# A Four-Stranded Minibinder on an Aldolase Surface

## The starting design and how it sits

The target is phospho-2-dehydro-3-deoxyheptonate aldolase from Morganellaceae, an enzyme that opens the pathway to the aromatic amino acids. The chain used here may be one domain of it.

Target sequence: MYISHEALLLPYEEAMTRQDSSDHKWYNCSAHMVWVGERTRNIDQAHIEYLRGIENPIGIKCGPKMTGDLLIKLISKLNPNQELGKIILIVRMGIDVIKEKLPMLLEAVKYHGSPVIWMIDPMHGNTKSASNGYKTRYFSDVYNEVIQFLDILKASKVHPGGIHLEMTGQDVTECTGGLQEINANDIPHKYQTLCDPRLNRMQSLELAYLFGKNWQ

The binder is a minibinder of 65 residues, built around four β-strands.

Starting design: GKGRERLRTVEIPWMIENLDEELVGKEETVEFFDPEDKENVEIKLYIYKEGNTYFADVIVTMEKP

Predicted structure:
Amino acid sequence: MYISHEALLLPYEEAMTRQDSSDHKWYNCSAHMVWVGERTRNIDQAHIEYLRGIENPIGIKCGPKMTGDLLIKLISKLNPNQELGKIILIVRMGIDVIKEKLPMLLEAVKYHGSPVIWMIDPMHGNTKSASNGYKTRYFSDVYNEVIQFLDILKASKVHPGGIHLEMTGQDVTECTGGLQEINANDIPHKYQTLCDPRLNRMQSLELAYLFGKNWQ
Amino acid sequence: GKGRERLRTVEIPWMIENLDEELVGKEETVEFFDPEDKENVEIKLYIYKEGNTYFADVIVTMEKP
């Protein structure tokens, strides 16, 4: 069970941090999990010291430019005591890159030996611009990145930790594909997000079933 | 597939962004038959909110008749 947000504003994060009265450890009470994201790529020492000092799990976004060396450097700085469950790696590379890049990261982490949890974000690496100017995602790309993630982890004998999605229960037309065969012309019909394109109800159920079938 | 049990249950931890709040606290159960794999499928989804983040434990059960 995770509550998460990106740690962008250090003064805000410090203001939300409290010492737990029962165990005397420090927790950021605004979230269950705190992230190191794209906007904090060059994380400075003050952010590292803050994140190291809280008990919350720390998410590290692993995009297409992440290297084994940088990843291990971040893990070592954020979890020097090698606590189980402290570090969560969120793979968000896109379908075209994951097969090449993820195995390198898995090998680096395996050699380093630190405990981590691996999650897949098949959304943020797969955003496209449609010809009509709308941001969209192809369900086939989302689906296939999840499958590649699972296959790669299985080959490395690493258990997957879960999935991170942008979704709605509404019958929106923000992402193409799926059983409903939403195409580019359908996108404007029910485009409701103010941010990134989301999976609709049917697409989310399709992904759940496909994930379940391939979870071996 | 080969070597699979008649009944499989998979639990998938989900972290969700940009969700409409209408789904929070509602149990969703969907059942159907997959004619290609010849399995009865049940998907249970319960979405909850903690702080500003949405989560679910998504449970997929597949049973061969």
């Amino acid at each position: 069970m995770y509550i998460s947000h990106e740690a962008l504003l250090l003064p805000y994060e410090e203001a939300m941090t409290r010492q737990d009265s029962s165990d005397h450890k420090w927790y950021n009470c605004s979230a269950h999990m705190v992230w190191v994201g794209e906007r904090t790529r060059n994380i400075d020492q003050a952010h590292i010291e803050y994140l190291r000092g809280i008990e919350n799990p720390i998410g590290i976004k692993c995009g297409p430019k992440m290297t084994g060396d940088l990843l291990i450097k971040l893990i070592s700085k954020l979890n020097p005591n090698q606590e189980l469950g402290k570090i969560i790696l969120i793979v968000r590379m896109g379908i075209d890159v994951i097969k090449e890049k993820l195995p390198m990261l898995l090998e680096a982490v395996k050699y380093h030996g630190s405990p981590v949890i691996w999650m897949i974000d098949p959304m943020h690496g797969n955003t496209k611009s449609a010809s009509n100017g709308y941001k969209t995602r192809y369900f086939s790309d989302v689906y296939n990145e999840v499958i590649q993630f699972l296959d790669i982890l299985k080959a490395s004998k690493v258990h997957p930790g879960g999935i991170h999605l942008e979704m709605t229960g509404q019958d929106v037309t923000e992402c193409t594909g799926g059983l409903q065969e939403i195409n580019a012309n359908d996108i404007p019909h029910k485009y409701q997000t103010l941010c990134d394109p989301r999976l609709n109800r049917m697409q989310s159920l399709e992904l759940a079933y496909l994930f379940g079938k391939n979870w071996q | 597939g080969k070597g699979r049990e008649r009944l499989r249950t998979v639990e998938i931890p989900w972290m969700i962004e940009n969700l409409d709040e209408e789904l929070v606290g509602k149990e969703e159960t969907v059942e159907f038959f997959d004619p290609e794999d010849k399995e009865n499928v049940e998907i249970k989804l319960y979405i909850y909110k903690e702080g500003n983040t949405y989560f679910a434990d998504v449970i997929v059960t597949m049973e061969k008749p």

Every structure and every outcome described here comes from a structure prediction model, not from a laboratory measurement. Whether any of these proteins really binds is unknown.

In the modelled complex, the binder's strand 1 lies alongside a target strand running from Ile163 to Glu166. Backbone hydrogen bonds join the two, involving binder residues Pro13, Met15 and Glu17. Between them, binder Trp14 reaches a nonpolar patch that includes the target's Ile163, Leu165 and Ala208. Nearer the start of the strand, Val10 and Ile12 rest against the target's Phe211, Gly212 and Trp215.

After strand 1 comes a loop, binder residues 18 to 23, that meets the target mostly through polar groups. Asp20, for example, forms a salt bridge with the target's Arg198. The other strands cover a target helix: binder Ile43 and Phe32 lie against Tyr209, while binder Glu28 pairs with Arg201, and Asp34 and Asp37 with Lys213.

Each candidate below carries one or two edits to the parent sequence, which is the best design so far.

## The strand that pairs with the target

The first candidate carries M15I, in the middle of strand 1. Its predicted affinity is higher than that of the starting design, so M15I is kept and the edited design becomes the parent sequence. Met15 lies against the target's Met33, Trp35, Met119 and His164, and its backbone bonds with Ile163 and Leu165. Ile15 keeps every one of these contacts. The edit swaps one nonpolar side chain for another, and the contacts alone do not explain the gain.

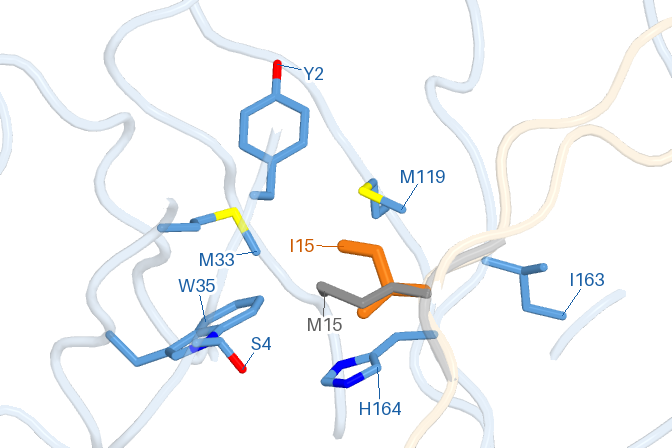
M15I in close-up, with the old side chain gray, the new one orange, and the target's Tyr2, Ser4, Met33, Trp35, Met119, Ile163 and His164 blue. The close-ups each come from a single predicted structure, whose polar contacts are dashed; the description keeps to bonds found in a majority of the models.

## The sheet over the helix

The next candidate combines E22N, in the loop, with F32I, in strand 2. It is expected to be a much weaker binder, and the parent sequence stays as it was. Glu22 only grazes the target's Gln170, and Asn22 has no lasting contact at all. Phe32 covers the target's Tyr209, and so does Ile32, though without an aromatic ring. Elsewhere, binder Glu39 loses a hydrogen bond to Tyr209, while Phe55 gains contact with the target's Ile3. The lost ring may matter, but the two edits came together and neither can be singled out.

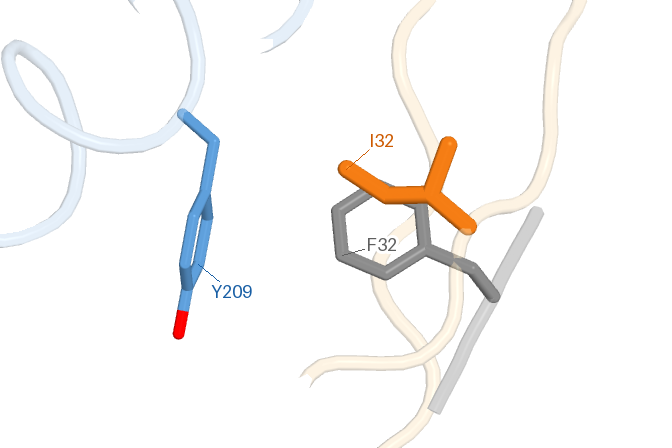
F32I in close-up, beside the target's Tyr209.

I43A shortens a side chain in strand 3. The result is a large predicted loss, and the edit is dropped. In the parent sequence, Ile43 fills space against the target's Leu205, Ala208 and Tyr209. With Ala43 the model cannot place the binder reliably, so there are no new contacts to compare. Alanine is much smaller than isoleucine, and probably leaves this nonpolar patch poorly covered.

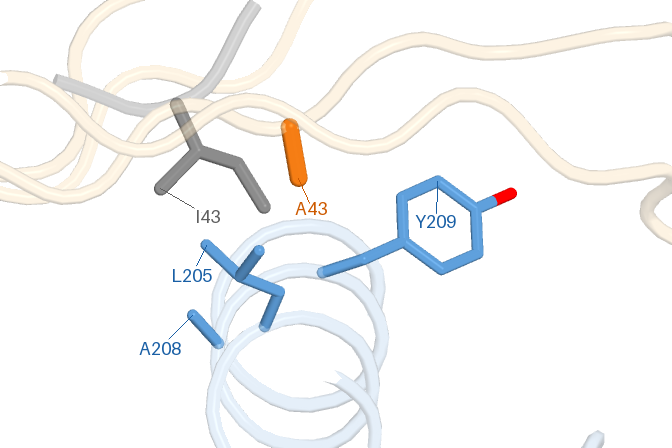
I43A in close-up, with the target's Leu205, Ala208 and Tyr209.

E28Y puts an aromatic side chain in strand 2, near the target's Arg201. Predicted affinity decreases sharply, and the parent sequence is unchanged. Glu28 touches Arg201 only lightly in this parent, although the two form a salt bridge in the starting design. Once Tyr28 is in place, the model again finds no dependable arrangement. One likely factor is charge: tyrosine cannot offer arginine the negative partner that glutamate does.

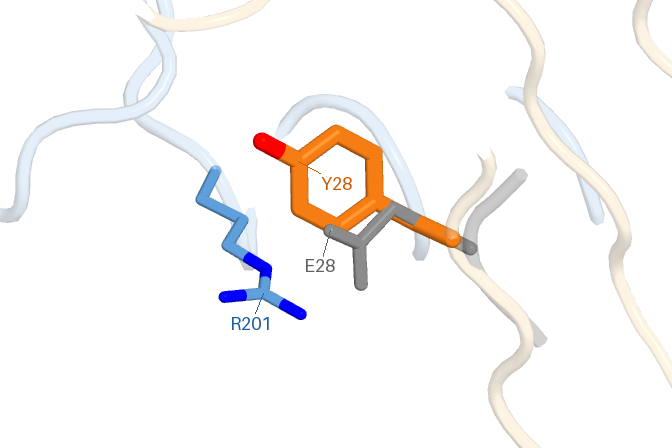
E28Y in close-up, with the target's Arg201.

## The loop and the central tryptophan

L23E replaces a nonpolar side chain with a charged one at the end of the loop. This candidate is predicted to bind more strongly than its parent, and it becomes the new parent sequence, now carrying M15I and L23E. Leu23 simply rests against the target's Gly169. Glu23 forms a hydrogen bond with Thr168 and another to the backbone of Gly169. A polar side chain probably suits this stretch because it can bond with groups that leucine can only touch.

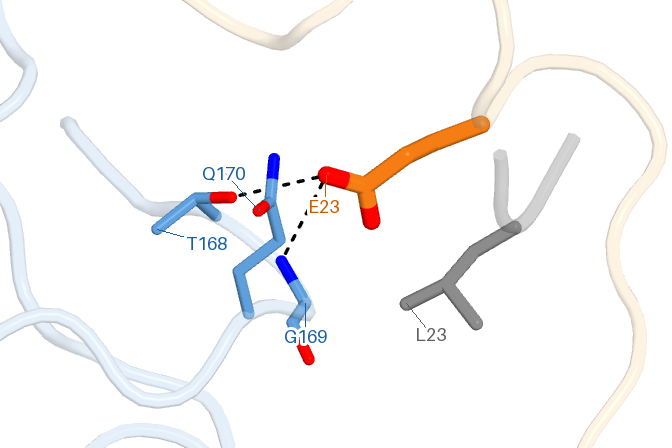
L23E in close-up, with the target's Thr168, Gly169 and Gln170.

W14M changes the large aromatic residue near the center of strand 1. There is a predicted loss, and Trp14 stays. Trp14 spans the target's Ile163, Leu165, Met167, Ser204 and Ala208, whereas Met14 keeps only Leu165. The binder also moves on the surface: Pro13 trades Gly161 for Gly162, and Ile43 lets go of Ala208. Methionine is nonpolar too, but it is smaller and has no ring, which probably leaves much of the patch uncovered.

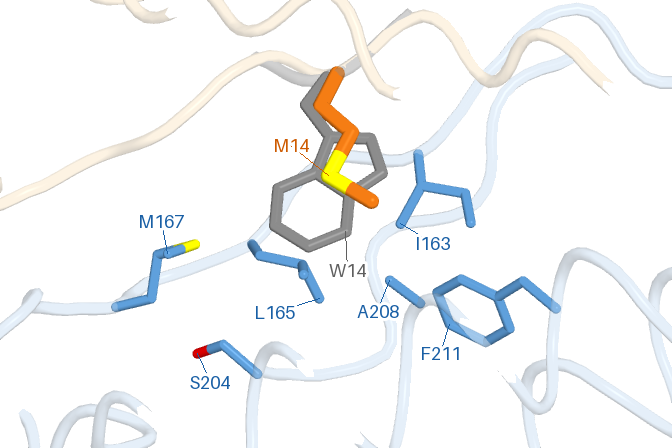
W14M in close-up, with the target's Ile163, Leu165, Met167, Ser204, Ala208 and Phe211.

## The last strand and the start of the first

M62F places an aromatic ring in strand 4. Predicted affinity is about the same as the parent's, and the edit is not carried forward. Met62 and Phe62 both cover the target's Tyr209, Gly212 and Lys213. A few neighboring contacts disappear, including those of binder Val60 with Gly212 and Ile43 with Ala208. Both side chains are sizeable and nonpolar, which may be why the exchange is so nearly even.

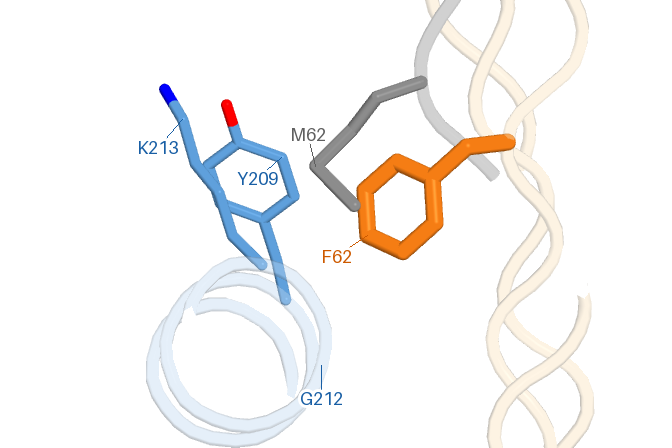
M62F in close-up, with the target's Tyr209, Gly212 and Lys213.

I12R brings a long, positively charged side chain into strand 1. The candidate is expected to be a far weaker binder, and Ile12 remains. Ile12 lies against the target's Phe211, while Arg12 reaches both Phe211 and Trp215. Even so, the binder settles in a different position, and Pro13 loses its backbone hydrogen bond with Ile163. A charge is probably a poor fit beside these aromatic residues, even where contact is made.

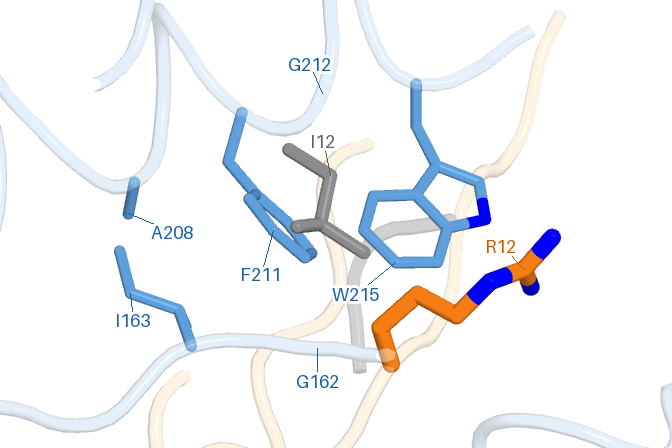
I12R in close-up, with the target's Gly162, Ile163, Ala208, Phe211, Gly212 and Trp215.

I12T tries a smaller, polar but uncharged residue at the same position. No real change in affinity is predicted, and the parent sequence stands. Thr12 touches Phe211 and Trp215, the same pair that Arg12 reaches. The binder again moves, and Pro13 loses its contact with Gly161, but the backbone bond to Ile163 is not among the losses. Mild polarity seems tolerable here where a full charge is not.

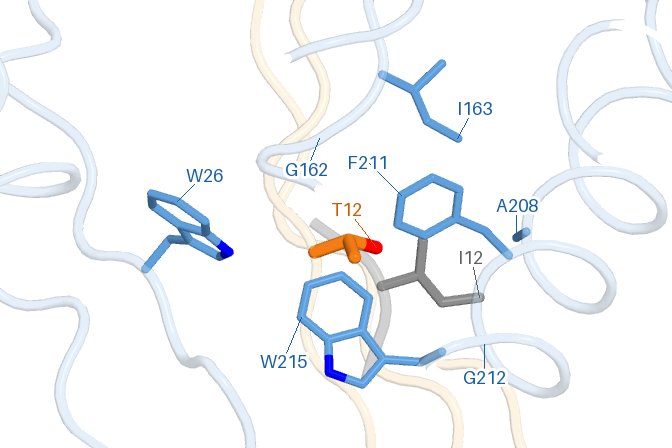
I12T in close-up, with the target's Trp26, Gly162, Ile163, Ala208, Phe211, Gly212 and Trp215.

## The loops and the outer strands

L19N/D37S edits two loops at once. The pair brings a large predicted loss, and neither edit is kept. Leu19 lies at the margin of the interface, near the target's Met167 and Thr168, and Asn19 is just as marginal. Asp37 forms a salt bridge with the target's Lys213, which Ser37 gives up for a slight touch on Tyr209. As the binder moves, Glu23 also loses its bond to the backbone of Gly169. The missing charge pair is a plausible contributor, but the candidate cannot separate the two edits.

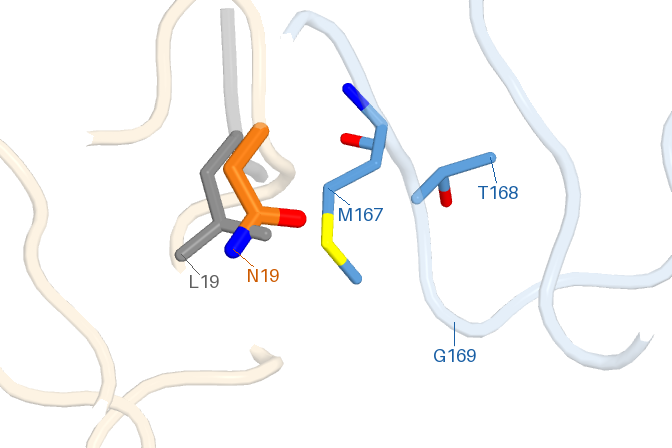
L19N in close-up, with the target's Met167, Thr168 and Gly169.

E42K reverses a charge in strand 3. Predicted affinity is essentially level with the parent's, and the edit is left behind. Neither Glu42 nor Lys42 has a lasting contact with the target, although the modelled position of the binder changes somewhat. The side chain's distance from the interface probably explains why even a reversed charge matters so little.

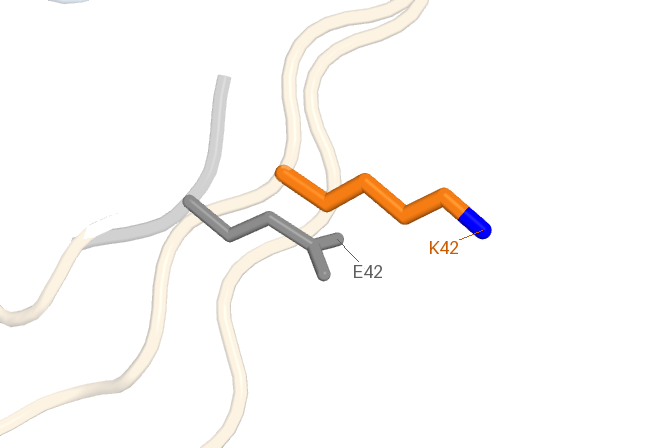
E42K in close-up, where no target residue is close enough to be drawn.

E28Q/F32W returns to two positions in strand 2. This candidate is expected to be a weaker binder, and the parent sequence holds. Glu28 forms a salt bridge with the target's Arg201, while Gln28 keeps only a hydrogen bond. Trp32 lies against Tyr209, as Phe32 does. Glutamine is polar but uncharged, so a weaker attraction to arginine may contribute. The larger ring at position 32 could also play a part, and nothing here tells the two apart.

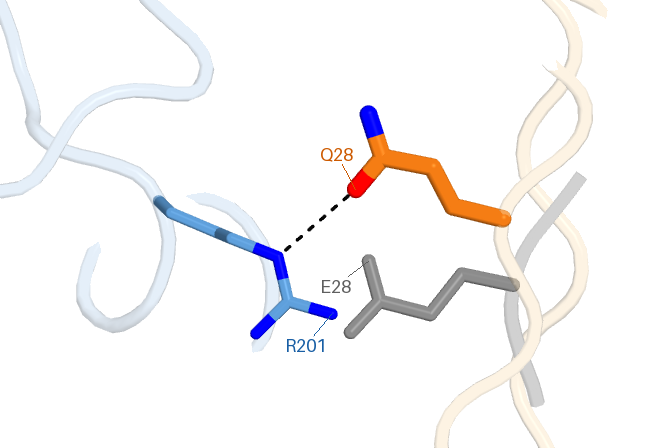
E28Q in close-up, with the target's Arg201.

## Back along the first strand

V10K exchanges a small nonpolar residue for a charged one near the start of strand 1. Predicted affinity falls steeply, and Val10 is retained. Val10 rests against the target's Gly212 and Trp215, but Lys10 has no lasting contact with the target. The binder is displaced, and Ile43 loses Ala208. A long charged side chain is probably ill suited to the nonpolar face of Trp215.

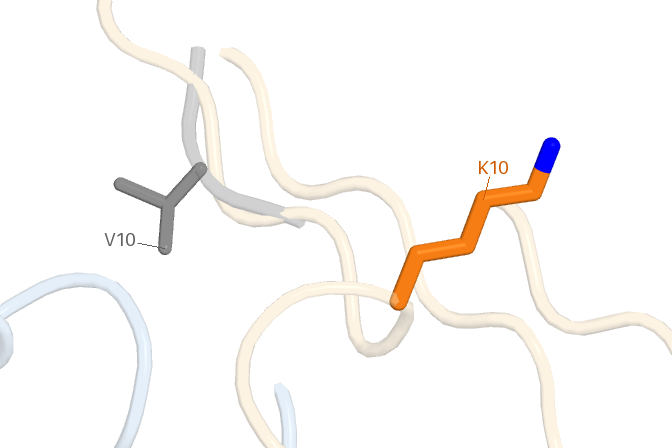
V10K in close-up, with the old binder laid onto the new pose and no target residue close enough to be drawn.

I12L swaps isoleucine for a nonpolar residue of the same size. A predicted loss follows, and the edit is not adopted. Leu12 actually touches more of the target than Ile12 does, adding Gly162, Ile163 and Trp215 to Phe211. Against that, the binder moves, Pro13 loses Gly161 and Ile43 loses Ala208. Size and polarity hardly change, so the contacts give no clear reason for the result.

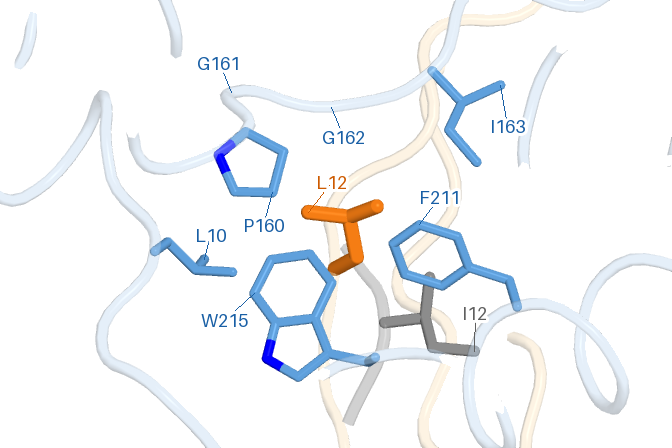
I12L in close-up, with the target's Leu10, Pro160, Gly161, Gly162, Ile163, Phe211 and Trp215.

E11P/M62F joins a new edit in strand 1 to the strand 4 edit already seen alone. Predicted affinity is higher, and both edits enter the parent sequence. Residue 11 only skims the target's Trp215, before and after. Phe62 covers the same three residues as Met62. Elsewhere, binder Arg8 gains a hydrogen bond to the backbone of Gly212, Ile12 reaches Ile163, and Glu36 forms a salt bridge with Lys213. Since M62F alone changes little, E11P probably contributes, either by itself or in combination with Phe62. E11P alone is not tested.

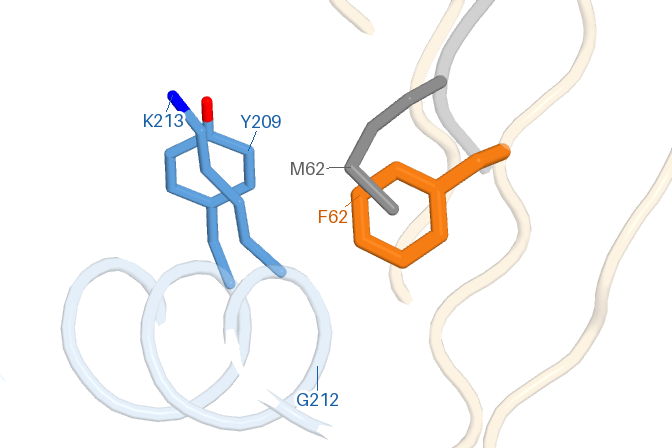
M62F in close-up, with the target's Tyr209, Gly212 and Lys213.

I16A trims a nonpolar side chain late in strand 1. The model predicts a large loss, and Ile16 is kept. Ile16 and Ala16 both touch the target's Met167, so the contact survives in name. Glu23 shifts from Gly169 toward Thr168, and Glu17 comes up against Glu166. The smaller alanine probably covers less of Met167.

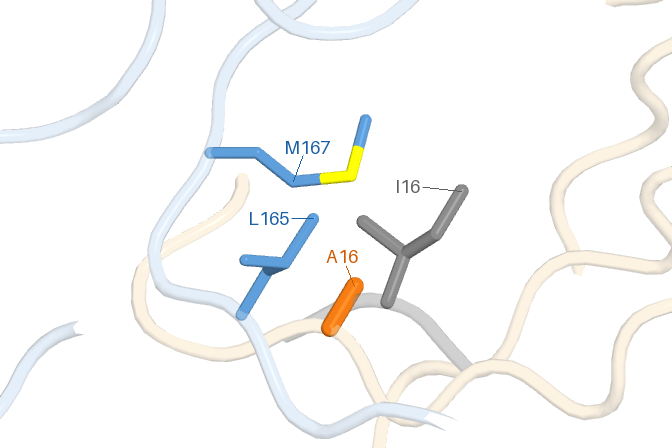
I16A in close-up, with the target's Leu165 and Met167.

## The final design

The best design overall carries E11P, M15I, L23E and M62F, and its predicted affinity is far higher than that of the starting design.

Final design: GKGRERLRTVPIPWIIENLDEEEVGKEETVEFFDPEDKENVEIKLYIYKEGNTYFADVIVTFEKP

In its confidently modelled interface, strand 1 still pairs with the target strand and Trp14 still spans its patch. Glu23 bonds with Thr168 and the backbone of Gly169, while Glu36 and Asp37 both pair with Lys213.

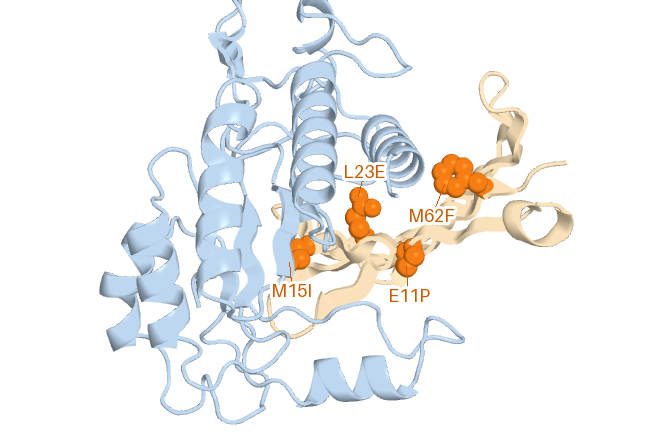
The whole final complex, with the target pale blue, the binder pale orange, and the side chains that differ from the start shown as orange spheres.

## What this target wants from a binder

The predictions favor a strand that pairs with target residues 163 to 167 and carries well-chosen nonpolar side chains. Position 14 wants a large aromatic residue, and position 16 something bulkier than alanine. Position 15 favors isoleucine over methionine, for reasons the contacts do not show. Position 10 favors valine over lysine. Position 12 is subtler: isoleucine and threonine are predicted to be equivalent, leucine is worse and arginine much worse, so nonpolar character alone is no guide.

Over the helix, position 43 needs isoleucine's bulk rather than alanine. Position 62 accepts methionine or phenylalanine about equally when changed alone. Phenylalanine at position 32 remains the safe choice, though both replacements were tried only alongside other edits.

Charge belongs where the target offers a partner. Glutamate at position 28 suits Arg201, a lesson resting mainly on the tyrosine edit, since glutamine came with a second change. Aspartate at position 37 probably helps through Lys213, with similar doubt. In the loop, glutamate at position 23 is favored over leucine. Proline at position 11 looks promising together with Phe62, but its own share is unsettled.

What to avoid, on these predictions, is a positive charge beside Phe211 and Trp215, or a trimmed side chain at a nonpolar contact. Position 42, away from the interface, appears free to vary.